# Reading an antibody interface on the HSDR_N domain

The target is the N-terminal domain (HSDR_N) of a type I restriction enzyme R protein from Bacteroidota, and the starting design is an antibody Fv.

Target: MTELVQLNFSEKYQIRLKQAQDKLYIFCLIRKKWFVYTPEEWVRQHVLNYLITDLGYSTSAIALEVIVPITGMKKRADIVIYQKEKPLIMVECKAPHIGITQATFDQIARYNIILGSQFLMVTNGLNHFYCMMDFEQKRYNFLKELPKI

Starting design: VH: DVQLQESGPSLVKPSQTLSLTCSVTGDSITFNPWSWIRKFPGNRLEYMGYVDYDGDTDYNPSLKSRISITRDTSKNQYYLDLNSVTTEDTATYYCANFNFDYWGQGTLVTVSA VL: DIVLTQSPATLSVTPGNSVSLSCRASQSIFGNLHWYQQKSHESPRLLIKYADDRASGIPSRFRGRGRGTRFRLSINSVETEDFGMYFCQQQVILPTTFGGGTKLEIK

This is the structural model for those sequences.
Amino acid sequence: MTELVQLNFSEKYQIRLKQAQDKLYIFCLIRKKWFVYTPEEWVRQHVLNYLITDLGYSTSAIALEVIVPITGMKKRADIVIYQKEKPLIMVECKAPHIGITQATFDQIARYNIILGSQFLMVTNGLNHFYCMMDFEQKRYNFLKELPKI
Amino acid sequence: DVQLQESGPSLVKPSQTLSLTCSVTGDSITFNPWSWIRKFPGNRLEYMGYVDYDGDTDYNPSLKSRISITRDTSKNQYYLDLNSVTTEDTATYYCANFNFDYWGQGTLVTVSA
Amino acid sequence: DIVLTQSPATLSVTPGNSVSLSCRASQSIFGNLHWYQQKSHESPRLLIKYADDRASGIPSRFRGRGRGTRFRLSINSVETEDFGMYFCQQQVILPTTFGGGTKLEIK
Repeated sequence: MTELVQLNFSEKYQIRLKQAQDKLYIFCLIRKKWFVYTPEEWVRQHVLNYLITDLGYSTSAIALEVIVPITGMKKRADIVIYQKEKPLIMVECKAPHIGITQATFDQIARYNIILGSQFLMVTNGLNHFYCMMDFEQKRYNFLKELPKI
Repeated sequence: DVQLQESGPSLVKPSQTLSLTCSVTGDSITFNPWSWIRKFPGNRLEYMGYVDYDGDTDYNPSLKSRISITRDTSKNQYYLDLNSVTTEDTATYYCANFNFDYWGQGTLVTVSA
Repeated sequence: DIVLTQSPATLSVTPGNSVSLSCRASQSIFGNLHWYQQKSHESPRLLIKYADDRASGIPSRFRGRGRGTRFRLSINSVETEDFGMYFCQQQVILPTTFGGGTKLEIK
């Protein structure tokens, strides 16, 4: 039996899991599909529930796997929340065993120069980090929380 | 106020298909999953399955080959079909939302020759 | 499937006394246990969600606790309307499952 890691999120999210053919599956409420369970997907589904349930964002405002065209390469933003058709929040999800470093933020900030979201979140499900972009000064400032709708 | 109401026959013969309707008022069935549950004589509850957003379904493996749950969003109704019934399918059938905080009144279905 | 085992099967009590009902899960479900009441000829009624969170309109004499594999529902000063069946339920891993129930009856 796969052991679920308890994350630093509410335990009251309705995350769907099922066992099938010797594999554990997890349901994505945005993509409306079952995926083979991974620790990163577990984190992602918690983040999605946090954004919707705790912060109040509409599912229609949330996009996954958003392509960010960066010079000769295409990178994908894990989660992007839009407000009035503009990106508001960009989120990067990591598996719980992966540490979050300054390099992580620098990389995401580079992607966000193209995307233009005002807020960033990086999480491994145990530690959550939030920041606000300052595009004029080309830097970011850490926050205690993301904005609520 | 959300309300659910089961309807359908109270008596079904063995080998036939048991077909029930759940009518939902006070909320749209379009965007949330909606479930069927049954209670056997002796007070054992069994989850049967749900129909989800966009019509996707999940069924209890114990019923997988016999069960079908469908919906009609224009009528705000969802349906249970249970094929090839036996007397062991005699139970009170409930519809409920996914979180089980709203339940129908239940309908007793007896499977008897 | 996650098996929920309720005990006792029947609990006889004089109104005014307090009782405690037990539910054990076959594997950890964290705090994801829900309690329902079903009186004769009625539908199940949600009492407690997520082990300890009373549903809307549920009297404070109903209290839930537990985590992991062991859960309890307490009823302080049982009232005559409290008699009936009590079920625990989990929805961590599908299929969702229910306990076998505890019948609370007048002594």

Every structure and binding outcome here is a prediction, with no experiment behind it. Numbering runs sequentially along each chain rather than by an antibody scheme. Binder residues are labelled heavy or light, and unlabelled residues belong to the target.

The Fv sits across a target strand and the loops before it. Heavy Y50, D52 and F98 gather around R16, while heavy D58 pairs with K18 and heavy N99 hydrogen-bonds to Q14. Light I93 and L94 lie along L17 and K18, light F30 covers L4 and Q6, and light D53 and R67 form salt bridges with K12 and E11, respectively.

## The heavy chain around R16

The first design carries heavy D52W, in CDR-H2, where the aspartate forms a salt bridge with R16. It seems from the prediction that this variant binds the target far less strongly than the starting design, which remains the current lead. No reliable binding pose emerges. Tryptophan removes a negative charge beside the arginine and adds a bulky ring, and either could be responsible.

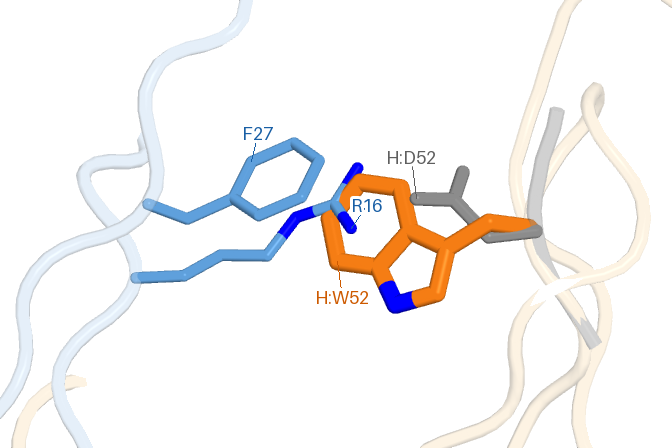
Heavy D52W laid onto the earlier pose near target R16 and F27, with the old side chain gray, the new one orange and target residues blue. Each close-up shows one of several predicted models, with close polar atoms joined by dashes; the discussion ignores those that don't recur across predictions.

Heavy P33E changes a CDR-H1 proline that only grazes R16. Upon this mutation, the complex is predicted to form far more readily, and the design becomes the current lead. The glutamate makes a salt bridge with R16, whose positive guanidinium group is a natural partner for a carboxylate.

The surrounding contacts shift too. Heavy D52 gives up its own bridge to R16, heavy Y53 leaves K32, and light Y50 loses a hydrogen bond to the K12 backbone. Meanwhile, light F30 reaches W42 and light V92 gains a backbone hydrogen bond with L17. The likely explanation is that heavy position 33 presents an acid to R16 from a better place, letting the Fv settle differently.

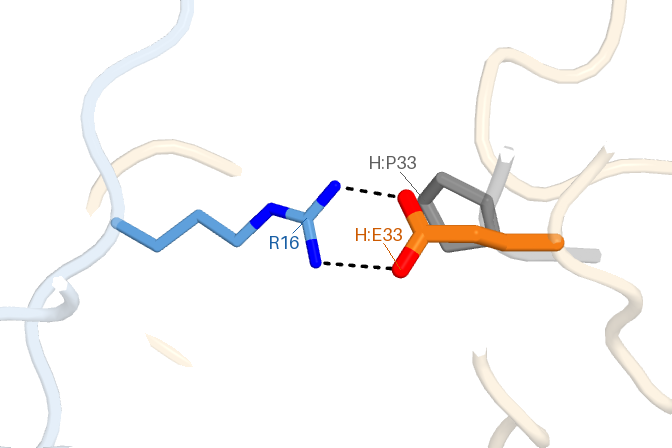
Heavy P33E beside target R16.

Heavy Y50T replaces a CDR-H2 tyrosine that hydrogen-bonds to R16. The mutation leaves the Fv a weaker predicted binder than the current lead and is set aside. The threonine makes no lasting contact with the target. It still has a hydroxyl, but probably on too short a side chain to reach the arginine.

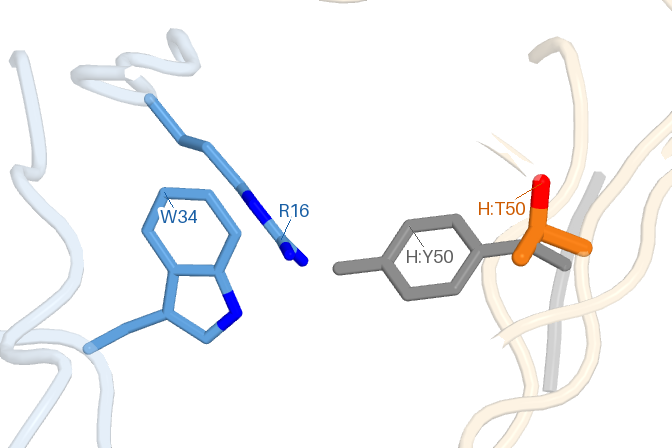
Heavy Y50T with target R16 and W34.

## CDR-H1 and CDR-L3 along the target strand

The next design combines heavy E33T with light V92P. The glutamate bridges to R16, and the valine, in CDR-L3, bonds backbone to backbone with L17. In comparison to the current lead, this design shows a large loss of predicted affinity, and neither mutation is kept. The model finds no convincing pose. Threonine lacks the charge and proline lacks a backbone NH, but this design alone cannot tell their effects apart.

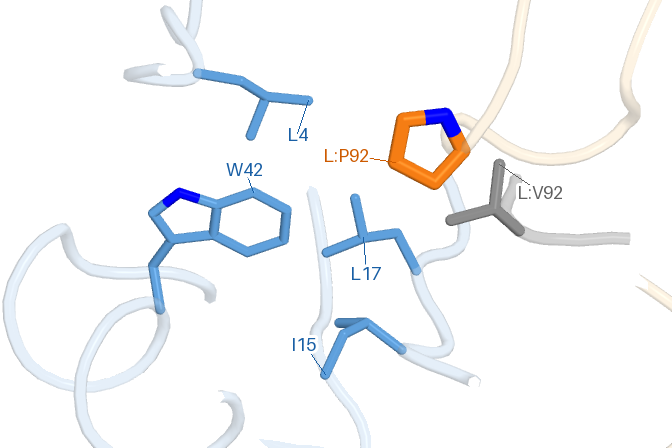
Light V92P with target L4, I15, L17 and W42.

Light I93L alters the neighbouring CDR-L3 residue, which rests against L17. The variant appears to bind about as strongly as the current lead in the model, so isoleucine stays. Leucine keeps the L17 contact and also touches M1 and K18. The two hydrophobic isomers seem to serve equally well, and touching more residues brings no evident benefit.

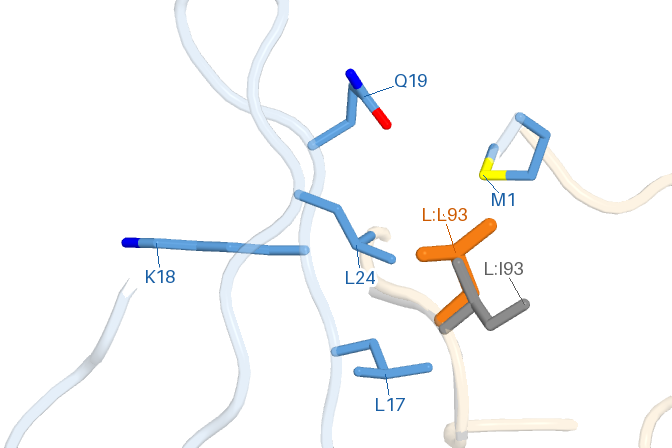
Light I93L among target M1, L17, K18, Q19 and L24.

Light V92A trims the valine whose backbone bonds to L17. With this mutation, the complex is predicted to form about as readily, and the current lead stands. Alanine only brushes I15 and L17, and the hydrogen bond is gone. However, light I93 and L94 now lean on K18, and light L94 adds a backbone bond with Q19. The loop may be compensating by gripping farther along the strand.

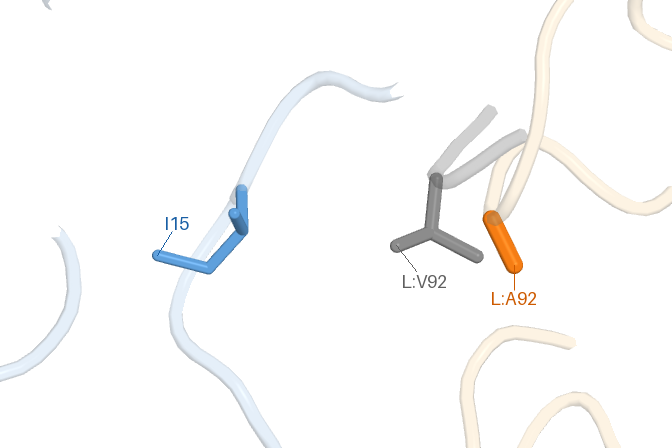
Light V92A near target I15.

## CDR-L1 with CDR-H1 and CDR-L2

Heavy E33H is paired with light F30G. The glutamate holds R16, while the CDR-L1 phenylalanine covers L4, Q6 and W42. Together the mutations leave the Fv a far weaker predicted binder, and both are dropped. No dependable pose is found. Histidine offers no negative charge and glycine no side chain to cover a largely hydrophobic patch, so either or both may be at fault.

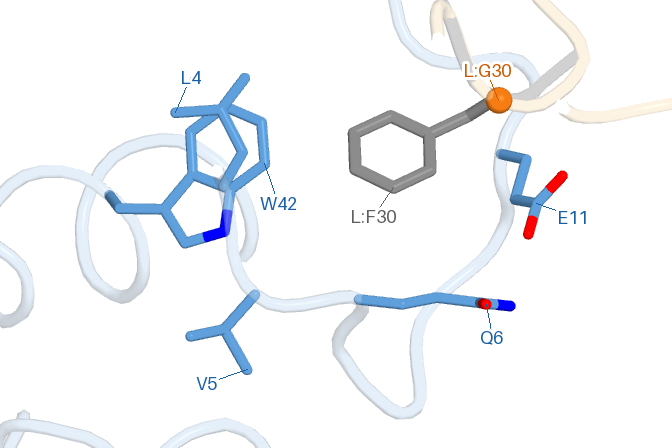
Light F30G laid onto the earlier pose, with target L4, V5, Q6, E11 and W42.

Another design joins light G31N to light D53W. The CDR-L1 glycine makes only faint contact with E11, while the CDR-L2 aspartate lies against K12 and forms a salt bridge with it. Relative to the current lead, predicted affinity falls steeply, and the pair is discarded.

Asparagine now touches E11, and tryptophan lies against K12 without pairing with its charge. A second bridge to K12, from light D52, disappears, as does the bond between light V92 and L17. New CDR-L3 contacts with K18 and L24 do not make up for this. Losing both acid partners of K12 is a plausible cause, though the asparagine may contribute.

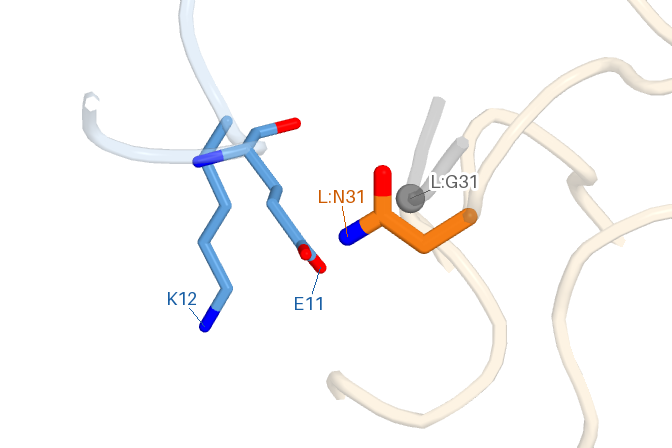
Light G31N beside target E11 and K12.

## The contacts at L17 and R16

Light V92P now comes alone, again at the residue whose backbone bonds to L17. This variant seems to bind far less strongly than the current lead in the prediction and is not kept. Proline presses against Q14, I15 and R16, but the L17 bond is absent. Alanine also lost that bond without a predicted cost, so the likelier problem is that proline's rigid ring keeps the loop from adjusting.

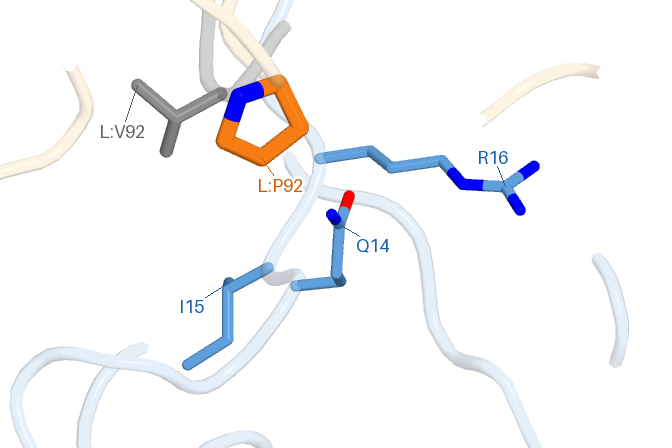
Light V92P against target Q14, I15 and R16.

Heavy E33T, also alone, replaces the glutamate that bridges to R16. Upon this mutation, the complex is expected to form far less readily, so glutamate stays. No trustworthy pose remains. Like proline and histidine at this position, threonine carries no negative charge, which suggests that the salt bridge is what counts. Each half of the earlier threonine and proline pair is thus damaging by itself.

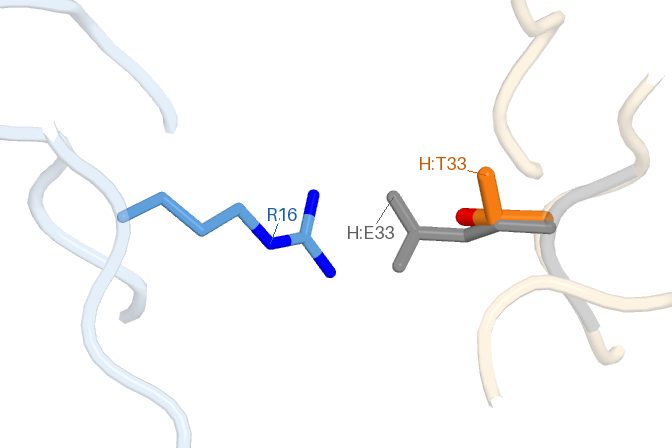
Heavy E33T laid onto the earlier pose beside target R16.

## The light chain over the target's N-terminal loops

Light D53Y replaces the aspartate that lies against K12 and pairs with its charge. It leaves the Fv a weaker predicted binder, and the current lead is unchanged. Tyrosine finds no stable contact with the target. Taken with the tryptophan design, this suggests that an aromatic ring is a poor substitute for an acid here.

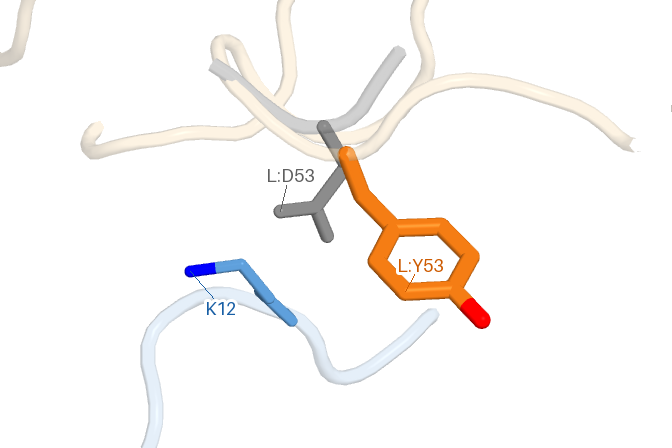
Light D53Y near target K12.

Light Y50A removes a CDR-L2 ring that rests on K12. In comparison to the current lead, the design shows essentially no change in predicted affinity, and tyrosine is retained. Alanine still touches K12. Light G31 and N32 gain hydrogen bonds to the E11 backbone and heavy Y53 returns to K32, while heavy N99 loses its bond to Q14. The ring appears dispensable, perhaps because these shifts balance out.

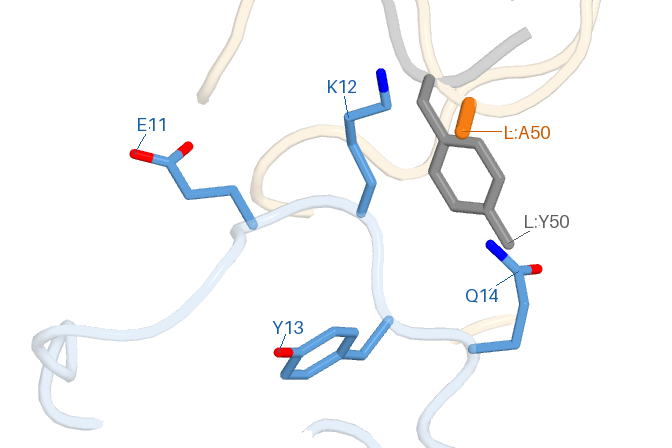
Light Y50A with target E11, K12, Y13 and Q14.

Light G31A adds a methyl group to the glycine that scarcely meets E11. It seems that this variant binds more strongly than the current lead in the model, and it takes over as lead. Alanine sits against E11, probably filling a small gap, and it may also steady the loop. Asparagine touched E11 too, but its effect cannot be separated from that of the accompanying tryptophan.

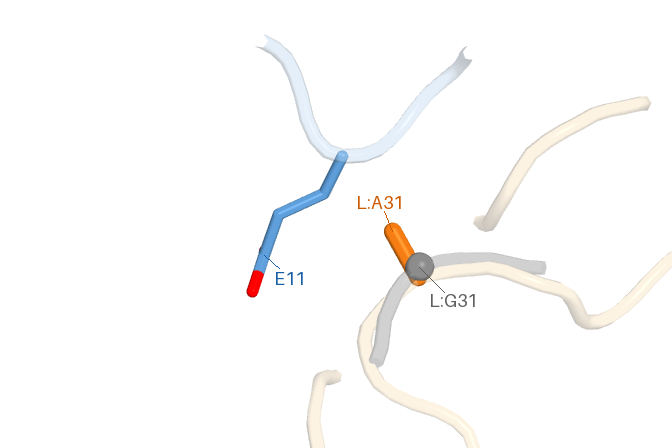
Light G31A beside target E11.

Light F30L and light V92I come together. The phenylalanine now contacts L4, Q6, E11 and W42, and the valine keeps its backbone bond with L17. Upon these mutations, the complex is predicted to form more readily, and both are carried forward. Leucine still covers L4, Q6 and W42 but leaves E11, isoleucine preserves the L17 bond, and heavy D54 gains a salt bridge with K32. A subtly better fit is possible, but the contacts do not clearly explain the gain, and neither mutation can be credited alone.

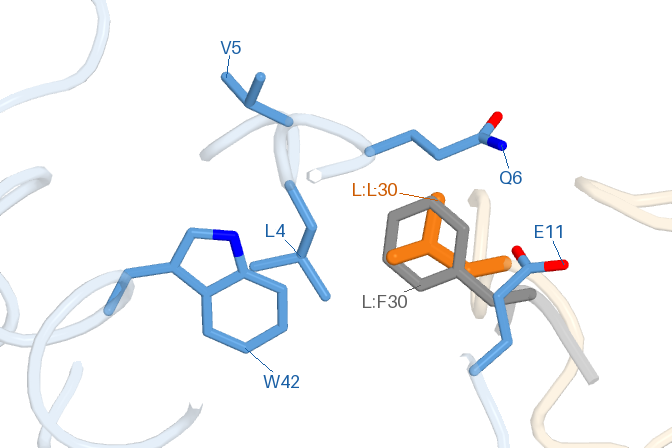
Light F30L with target L4, V5, Q6, E11 and W42.

## The whole interface

The best design carries heavy P33E and light F30L, G31A and V92I. Its interface is modelled with confidence, and it is predicted to bind far better than the starting design.

Final design: VH: DVQLQESGPSLVKPSQTLSLTCSVTGDSITFNEWSWIRKFPGNRLEYMGYVDYDGDTDYNPSLKSRISITRDTSKNQYYLDLNSVTTEDTATYYCANFNFDYWGQGTLVTVSA VL: DIVLTQSPATLSVTPGNSVSLSCRASQSILANLHWYQQKSHESPRLLIKYADDRASGIPSRFRGRGRGTRFRLSINSVETEDFGMYFCQQQIILPTTFGGGTKLEIK

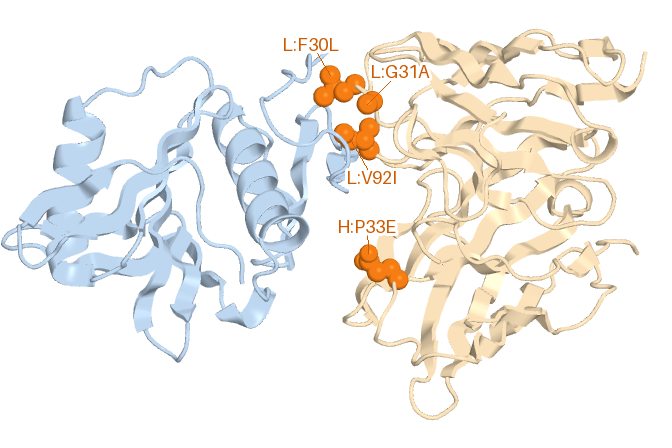
The whole final complex, with the target pale blue, the binder pale orange and the side chains that differ from the start as orange spheres.

Above all, the predictions favor a binder that surrounds R16, with glutamate at heavy 33 and a long hydrogen-bonding side chain such as tyrosine at heavy 50. K12 prefers an acid at light 53, supported by light D52. Heavy D54 and D58 likewise meet K32 and K18, though neither is tested by mutation.

Elsewhere, the predictions favor a hydrophobic side chain at light 30 over L4 and W42, a small alanine at light 31 against E11, and aliphatic residues at light 92 and 93, in a loop that can bond to the L17 backbone. Light 50 tolerates losing its ring. The changes to avoid are removing the acid at heavy 33, shortening heavy Y50, putting proline at light 92, and trading the aspartates at heavy 52 or light 53 for bulky aromatics.